# Designing a nanobody against a fungal DUF7053 protein

How does one small binding surface satisfy both exposed charges and a stretch of aromatic and proline side chains? That is the problem posed by this site on a DUF7053 domain-containing protein from Didymosphaeriaceae. Its strands and a helix present acidic and basic groups, while its loops offer rings and polar backbone. Covering the rings can pay, but any polar group buried along the way needs a partner to replace the water it loses.

The target sequence: MRAKHDYHTAAPIPPHVSRDQVLAALHDHTTCLTLQALTTTHSLLPTTDPATLKDTFWYPPDTYPVCSYRVTETIAFLPWFSWAKYRLTFPSVFQNTPTGLKTRADTGGVVLRAEFRVLEGSTMEGIVEGEGEGLGEVGWVLVEDVEVVCAWWMMPLVRGKMEEAHRDICRKVVEKVVKEVAKREGENCDVAVPGEKRIGEVDGDHDVRVDPLAQEEDAYARESVDLTTRDQAPDKITYA

The starting nanobody: EVQLVESGGGLVQAGGSLRLSCVASGITSDKFDRAWYRQPPGNERDWVATIDKYGPTYADSVKGRFTVSRDNAKNTLYLQMNSLEPEDTATYYCWDFNEGIWGQGTLVTVSS

Computed backbone of the complex, before any changes:
């Protein structure tokens, strides 16, 4: 007998960050692939499992194509033995949608479906009050709904791991976008403000000084290319 | 077998209004997540609106002019289209997320 568990999170989007900026970050799949605490590596797969494509969860795949990634996560099932870790490698499928992102992962008899949506706070139903700071300030909210399905006897462990992995993703996505906006403003407009312009300082400039060895530069260059080429990612997504 | 049938399309002058319906038959699920799409002549199918548990969401090109509503008792999704423009000319399709199916479409022509 299989069981189902749903998990909902939300994060407010600050007023100086636009809906489109958060949506673009979601449509750059490295955002979510790298923000999960358990994810170690990922790589693009050339095809998607046909059974996964037939899932009614998706927006029509011929209109909104999917991308598949091989994902490896490291899981410690024995916390008092930190060296007892297991690597799980599984496919994760991503679909850019008009308002966000859909993902599905299948591993070990567990099916996880997640949907991110960028929603206007004043018109939304079912958003849990108090999960995000400033929800009373009319604006945009990033929500994630996660559904996990597995054998009923696995659910206590699976639920705990899933909630741990997804608890902070919305907040981290928004924080990443805030840092990117602050970095862009520092580059485009050097206003000699008497105080200074610090806050976003730690975000990019400081990291560059640390010499993250090309890895960050490599990721940044790749991200820049992916963000600027709409022909690769969501074709004709009309969230605009 | 589950089917979606769109209706209410027709010819209307610019600035006019039209109401489309999407009736579902053979539904076995209580989930009612659906979307409207449109395909302008000679172009690809574009997303118009989605309705789910958070309510309706609209493409920017129609926001403020189109309104989605639903009647769960009749398994019917509505699209109220106001202030129609010639650019709204298209075949309008209903999509059901629970069954993963399209309707056959209803043609809307907006004349100037």
């Amino acid at each position: 007998m299989r069981a189902k568990h749903d998990y909902h999170t939300a994060a407010p989007i600050p007023p100086h960050v636009s809906r489109d900026q958060v949506l673009a970050a979601l449509h750059d799949h490295t955002t979510c692939l790298t923000l999960q605490a358990l994810t170690t590596t990922h790589s693009l797969l050339p095809t998607t499992d046909p059974a996964t494509l037939k899932d009614t969860f998706w927006y029509p795949p011929d209109t909104y194509p999917v991308c598949s990634y091989r994902v490896t996560e490291t899981i410690a099932f024995l916390p008092w033995f930190s060296w007892a870790k297991y690597r799980l490698t599984f496919p994760s499928v991503f679909q850019n949608t008009p308002t966000g992102l859909k993902t599905r992962a299948d591993t070990g008899g567990v099916v996880l479906r997640a949907e991110f949506r960028v929603l206007e706070g004043s018109t939304m139903e079912g958003i849990v009050e108090g999960e995000g700071e400033g929800l009373g300030e009319v604006g945009w909210v990033l929500v994630e709904d996660v559904e996990v399905v597995c054998a009923w006897w696995m659910m206590p462990l699976v639920r705990g791991k899933m909630e741990e992995a997804h608890r902070d993703i919305c907040r981290k996505v928004v924080e990443k976008v805030v840092k990117e906006v602050a970095k862009r403003e520092g580059e485009n407009c050097d206003v000699a403000v008497p105080g200074e312009k610090r806050i976003g300082e730690v975000d990019g400039d400081h990291d560059v000084r640390v010499d993250p060895l090309a890895q960050e530069e490599d990721a940044y260059a790749r991200e820049s290319v992916d963000l600027t080429t709409r022909d690769q990612a969501p074709d004709k997504i009309t969230y605009a | 077998e589950v089917q979606l049938v769109e209706s209410g399309g027709g010819l209307v002058q610019a600035g006019g209004s039209l109401r489309l319906s999407c009736v579902a038959s053979g539904i076995t699920s209580d989930k009612f997540d659906r979307a409207w799409y449109r395909q302008p002549p000679g172009n690809e199918r574009d997303w118009v609106a989605t309705i789910d548990k958070y309510g309706p969401t609209y493409a920017d090109s129609v926001k403020g002019r189109f309104t989605v509503s639903r009647d769960n008792a009749k398994n019917t999704l509505y699209l109220q289209m106001n202030s129609l423009e010639p650019e709204d000319t298209a075949t309008y399709y209903c999509w059901d997320f629970n069954e993963g199916i399209w309707g056959q479409g209803t043609l809307v022509t907006v004349s100037s």

Numbering runs sequentially along each chain rather than following an antibody scheme. All structures here are modelled, and every effect on binding is a computed judgment of the interface, not a measurement.

In the starting model, the nanobody's CDR2 faces the strands, with D52 pairing with target R117, and K53 and Y54 reaching target D145. CDR3 lies along the target loop from T56 to P60, and framework residues Y37, W47 and W102 rest against the loops nearby. Each variant edits the best design so far and is compared with it.

1. T50->I, in CDR2, is predicted to be strongly deleterious. The threonine hydrogen-bonds to target Y59, whereas with isoleucine the complex cannot be modelled reliably. Isoleucine keeps the branched shape but is larger and has no hydroxyl, so the lost polar partner or the extra bulk could be responsible.

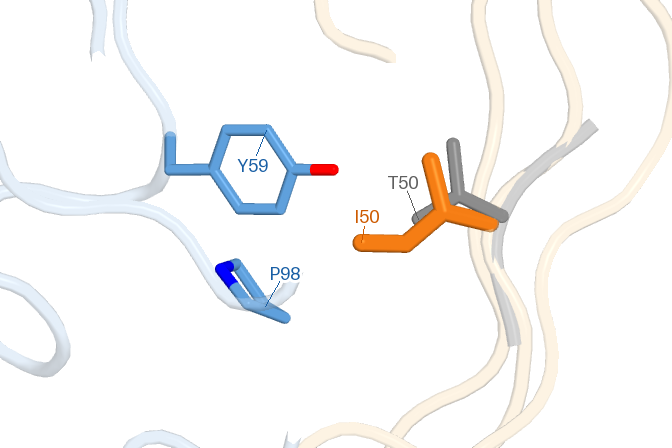
T50->I near target Y59 and P98, with the old side chain in gray, the new one in orange and target residues in blue. In every panel, a dashed line is a polar contact in that particular model; the text follows the consensus of the predictions, so the two can differ.

2. N98->H, in CDR3, underperforms badly in silico. The asparagine's backbone forms a hydrogen bond with target T56, and the histidine variant has no dependable binding pose. Histidine has the same backbone groups, so the effect may be indirect, perhaps through the shape of CDR3.

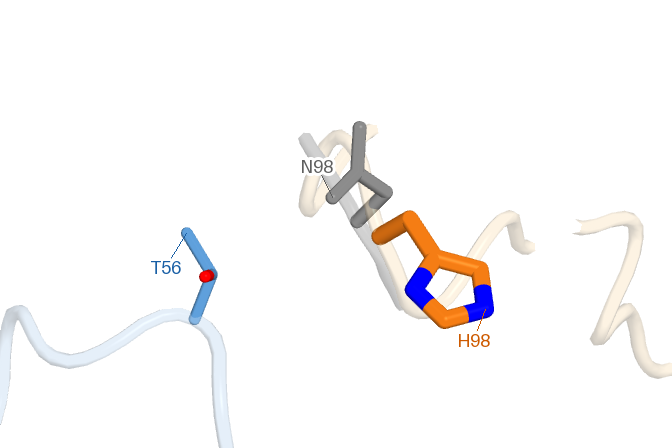
N98->H beside target T56.

3. D52->W + N98->H also falls far behind in silico, with no trustworthy placement on the target. Tryptophan at this CDR2 position removes the carboxylate that pairs with target R117 and adds a large ring. Since N98->H is already damaging alone, we learn only that the tryptophan does not rescue it.

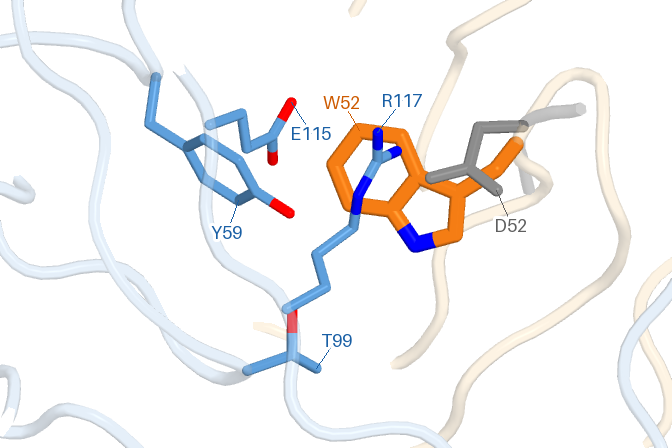
D52->W among target Y59, T99, E115 and R117.

4. For N98->V, the prediction is deleterious. The backbone hydrogen bond to target T56 gives way to a glancing contact, and framework Y37 loses its packing against target P60. As with histidine, a changed CDR3 conformation is a plausible cause, since asparagine adopts turn geometries that many residues find costly.

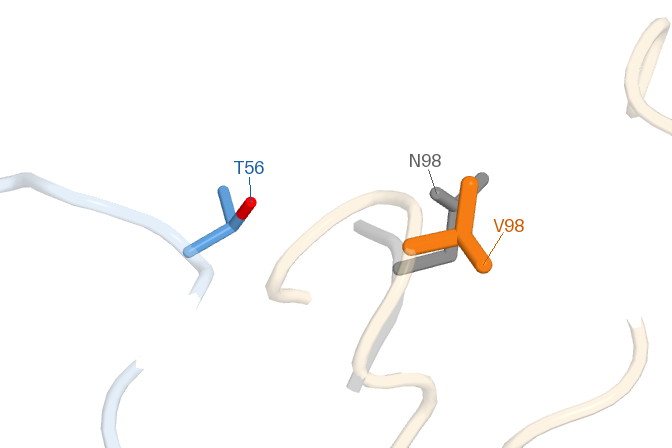
N98->V next to target T56.

5. Y54->L + G100->L underperforms by a wide margin in silico and yields no convincing complex. In CDR2, Y54 lies against target H8, R117, L119, I127, V143 and D145, and hydrogen-bonds to H8 and D145. Leucine keeps the hydrophobic character but lacks the flat ring and hydroxyl. G100, in CDR3, only brushes target T56, though replacing a glycine can constrain a loop, so either edit could be at fault.

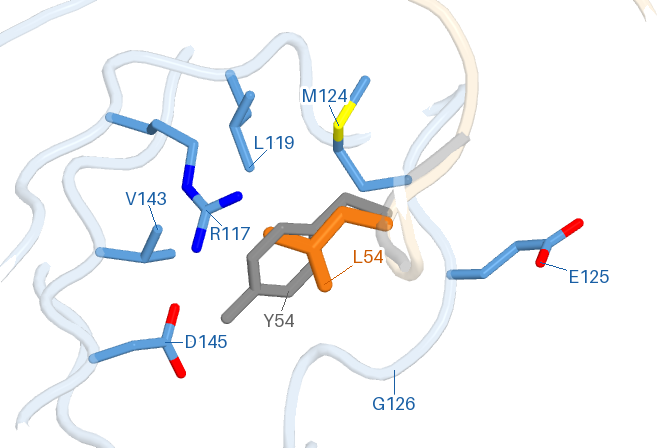
Y54->L with target R117, L119, V143, D145 and neighboring residues.

6. T57->D + F97->N outperforms the starting design in silico. In CDR2, a threonine resting on target T99 becomes an aspartate that forms salt bridges with target R19 and R117. In CDR3, a phenylalanine packed against target W58 and Y59 becomes an asparagine that merely skims the loop and target K102. The nanobody shifts, giving up T50's hydrogen bond to target Y59, Y54's packing on target D145 and D60's salt bridge with target R19. An acid between arginines makes chemical sense, but this comparison cannot divide the credit. Both edits are carried forward.

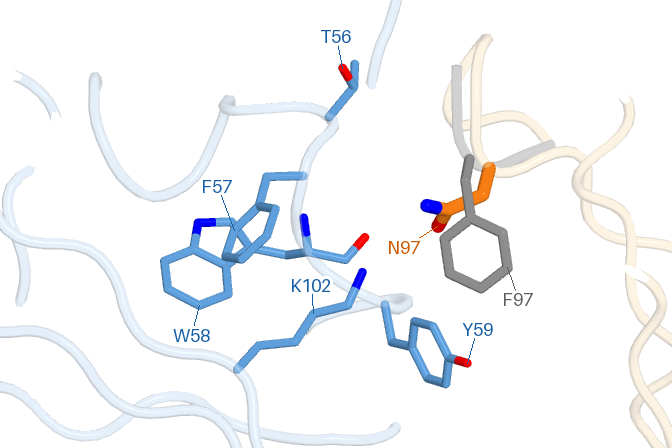
F97->N facing target T56, F57, W58, Y59 and K102.

7. G100->M is predicted to be neutral. Where glycine has no consistent contact, methionine settles against target T56 and P61. The pose moves, letting binder N97 hydrogen-bond to the backbone of target T56 but bringing binder D52 close to the like-charged target E115. There is evidently room for a long side chain, though the gains and costs may cancel. Glycine stays.

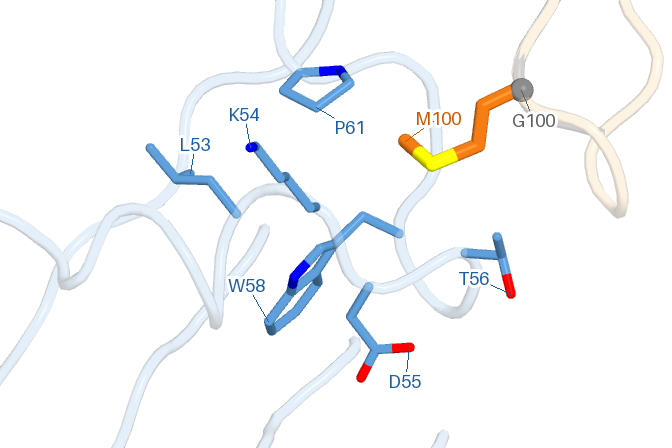
G100->M near target D55, T56, W58 and P61.

8. N98->F + E99->W comes out as strongly deleterious in the prediction. Both original CDR3 residues only graze target T56, and with aromatics in their place no reliable pose emerges. Those light contacts do not explain so large a loss, which may instead reflect a disturbed loop.

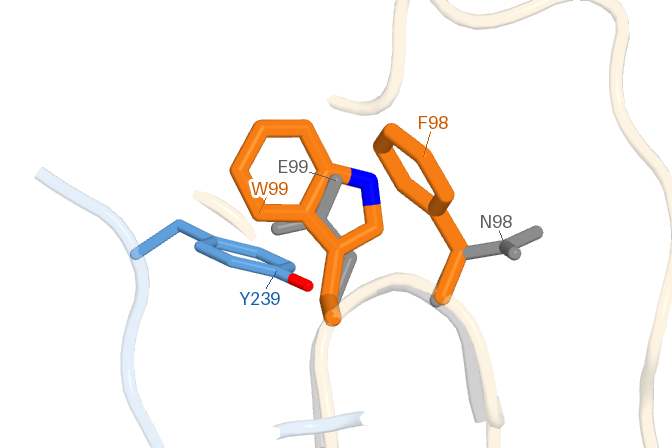
N98->F + E99->W, shown with target Y239.

9. N97->F underperforms sharply in silico. The restored phenylalanine packs against target Y59, a more substantial contact than asparagine makes, so the contacts alone do not account for the result. This reversal does isolate one half of variant 6: with D57 in place, the predictions much prefer asparagine at position 97.

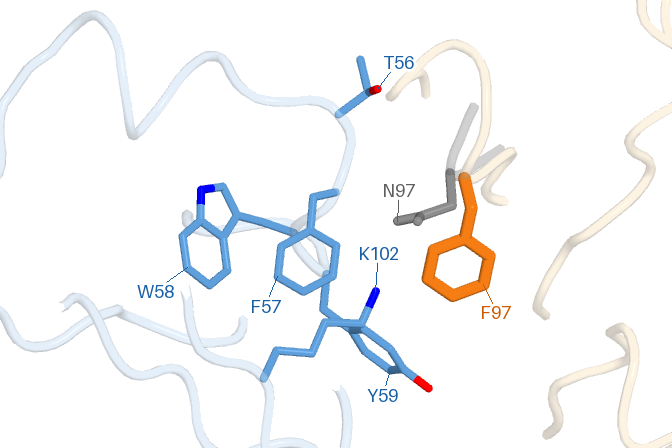
N97->F alongside target T56, F57, W58, Y59 and K102.

10. Y54->S is predicted to be highly deleterious. The tyrosine covers target R117, L119 and V143 and hydrogen-bonds to target D145, while the serine variant finds no credible pose. Serine retains a hydroxyl but is probably too short to deliver it to the same spot or to cover the strand surface.

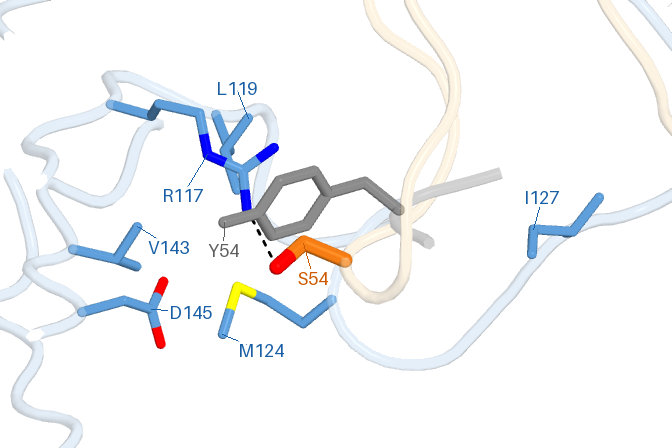
Y54->S opposite target R117, L119, I127, V143 and D145.

11. In silico, W95->Y + N97->L heavily underperforms the best design so far. In CDR3, W95 packs on target P60, whereas tyrosine contacts and hydrogen-bonds to target T63. L97 trades asparagine's light touch for packing on target Y59 and Y64. The shifted nanobody gains hydrogen bonds from D33 to target Y59 and from Y37 to target Y64, but K53 loses its salt bridge with target D145. The edits cannot be separated, although the result fits variant 9 in finding no reward for a hydrophobic residue at 97.

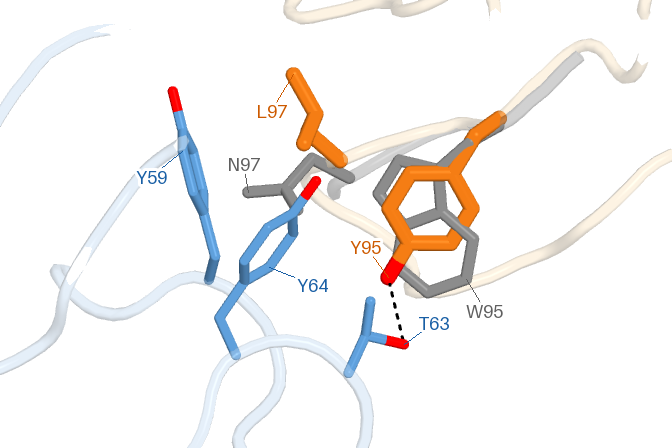
W95->Y + N97->L with target Y59, T63 and Y64.

12. A large deleterious effect is predicted for G55->H + E99->Y, which leaves the binding pose unresolved. G55, in CDR2, makes only marginal contact with target E125, as E99 does with target T56. Losing a glycine could strain the CDR2 turn beside Y54, but the contacts do not show which edit matters.

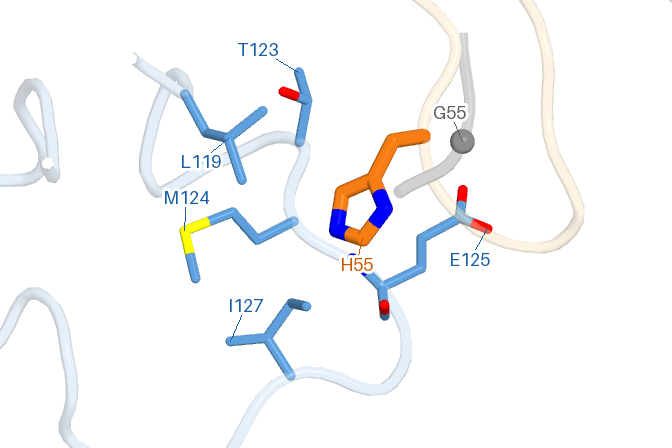
G55->H near target L119, T123, M124, E125 and I127.

13. G100->Q is predicted to be strongly beneficial. In place of a glycine with no lasting contact, glutamine packs on target T56 and hydrogen-bonds to the backbone of target T56 and W58. The pose shifts so that binder N97 also bonds to the backbone of those residues. Methionine has similar reach and brought no predicted gain, which suggests that the amide is what counts. The improvement comes even though binder K53 loses its salt bridge with target D145 and binder D52 approaches target E115. This edit is carried forward.

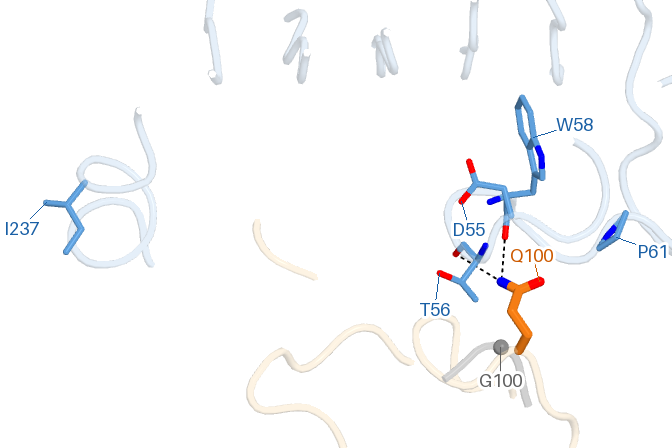
G100->Q beside target D55, T56, W58 and P61.

14. Y54->M + N98->D greatly underperforms in silico, with no well-defined complex. Methionine has neither the ring that rests on target R117 and L119 nor the hydroxyl that reaches target D145. Aspartate adds a charge where N98 just brushes target T56. Both positions have already proved sensitive, so the blame cannot be assigned.

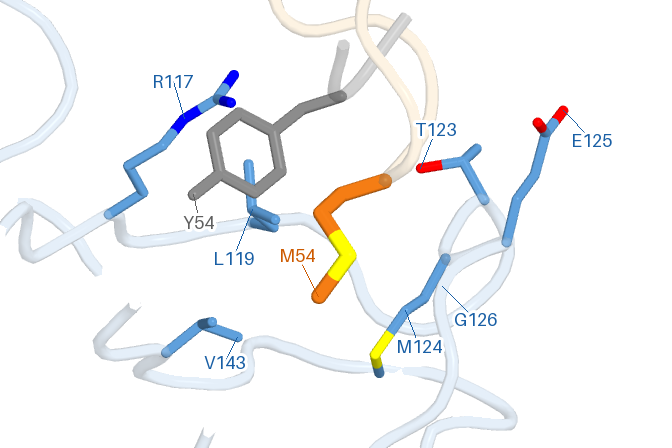
Y54->M with target R117, L119, M124, E125 and V143.

15. Y54->R is predicted to be deleterious. Instead of tyrosine's packing and its hydrogen bond to target D145, arginine forms a salt bridge with target E115 while sitting near the positive target R117. The nanobody moves, making new contacts with the target's loop through Y37, D46 and W47, but D52 parts from target R117 and D57 from target R19. The new charge pair apparently does not repay these losses.

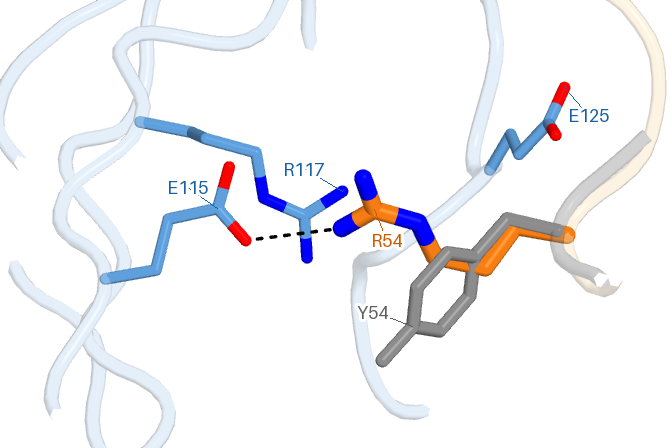
Y54->R among target E115, R117 and E125.

The best design overall is variant 13, carrying T57->D + F97->N + G100->Q. It far outperforms the starting nanobody in silico, and its interface is modelled with confidence.

The final sequence: EVQLVESGGGLVQAGGSLRLSCVASGITSDKFDRAWYRQPPGNERDWVATIDKYGPDYADSVKGRFTVSRDNAKNTLYLQMNSLEPEDTATYYCWDNNEQIWGQGTLVTVSS

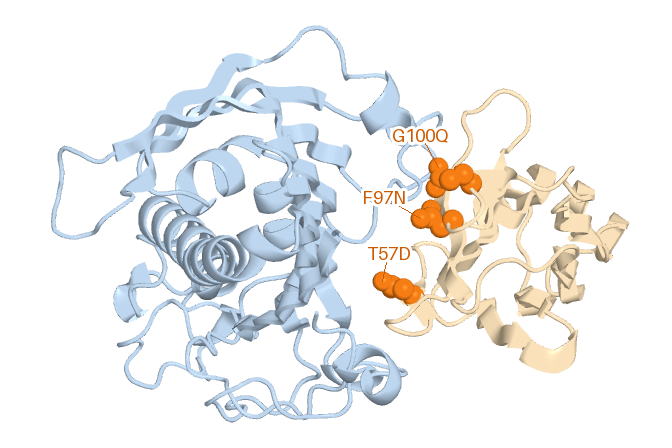
The final complex, with the target in pale blue, the nanobody in pale orange and the side chains that differ from the start as orange spheres.

So what does this target want? Along its T56 to W58 loop, the predictions favor amides that can hydrogen-bond to the backbone, supplied by binder N97 and Q100. On the strands, they favor tyrosine at binder position 54, with its ring on target R117 and L119 and its hydroxyl at target D145. The favored pose also sets acids against the target's arginines, D52 at R117 and D57 at both R19 and R117, although neither acid was tested alone. Binder Y37, W95 and W102 provide aromatic cover for target P60, W47 rests on target P98 and T99, and K63 pairs with target E120.

The predictions argue against replacing binder Y54 or N98, putting isoleucine at 50, or making 97 hydrophobic. Bulky rings at 52, 55 and 99 are also suspect, though they appeared only alongside other edits. Added hydrophobic contact never brought a predicted gain here, while the favored designs place polar groups where the target offers them a partner.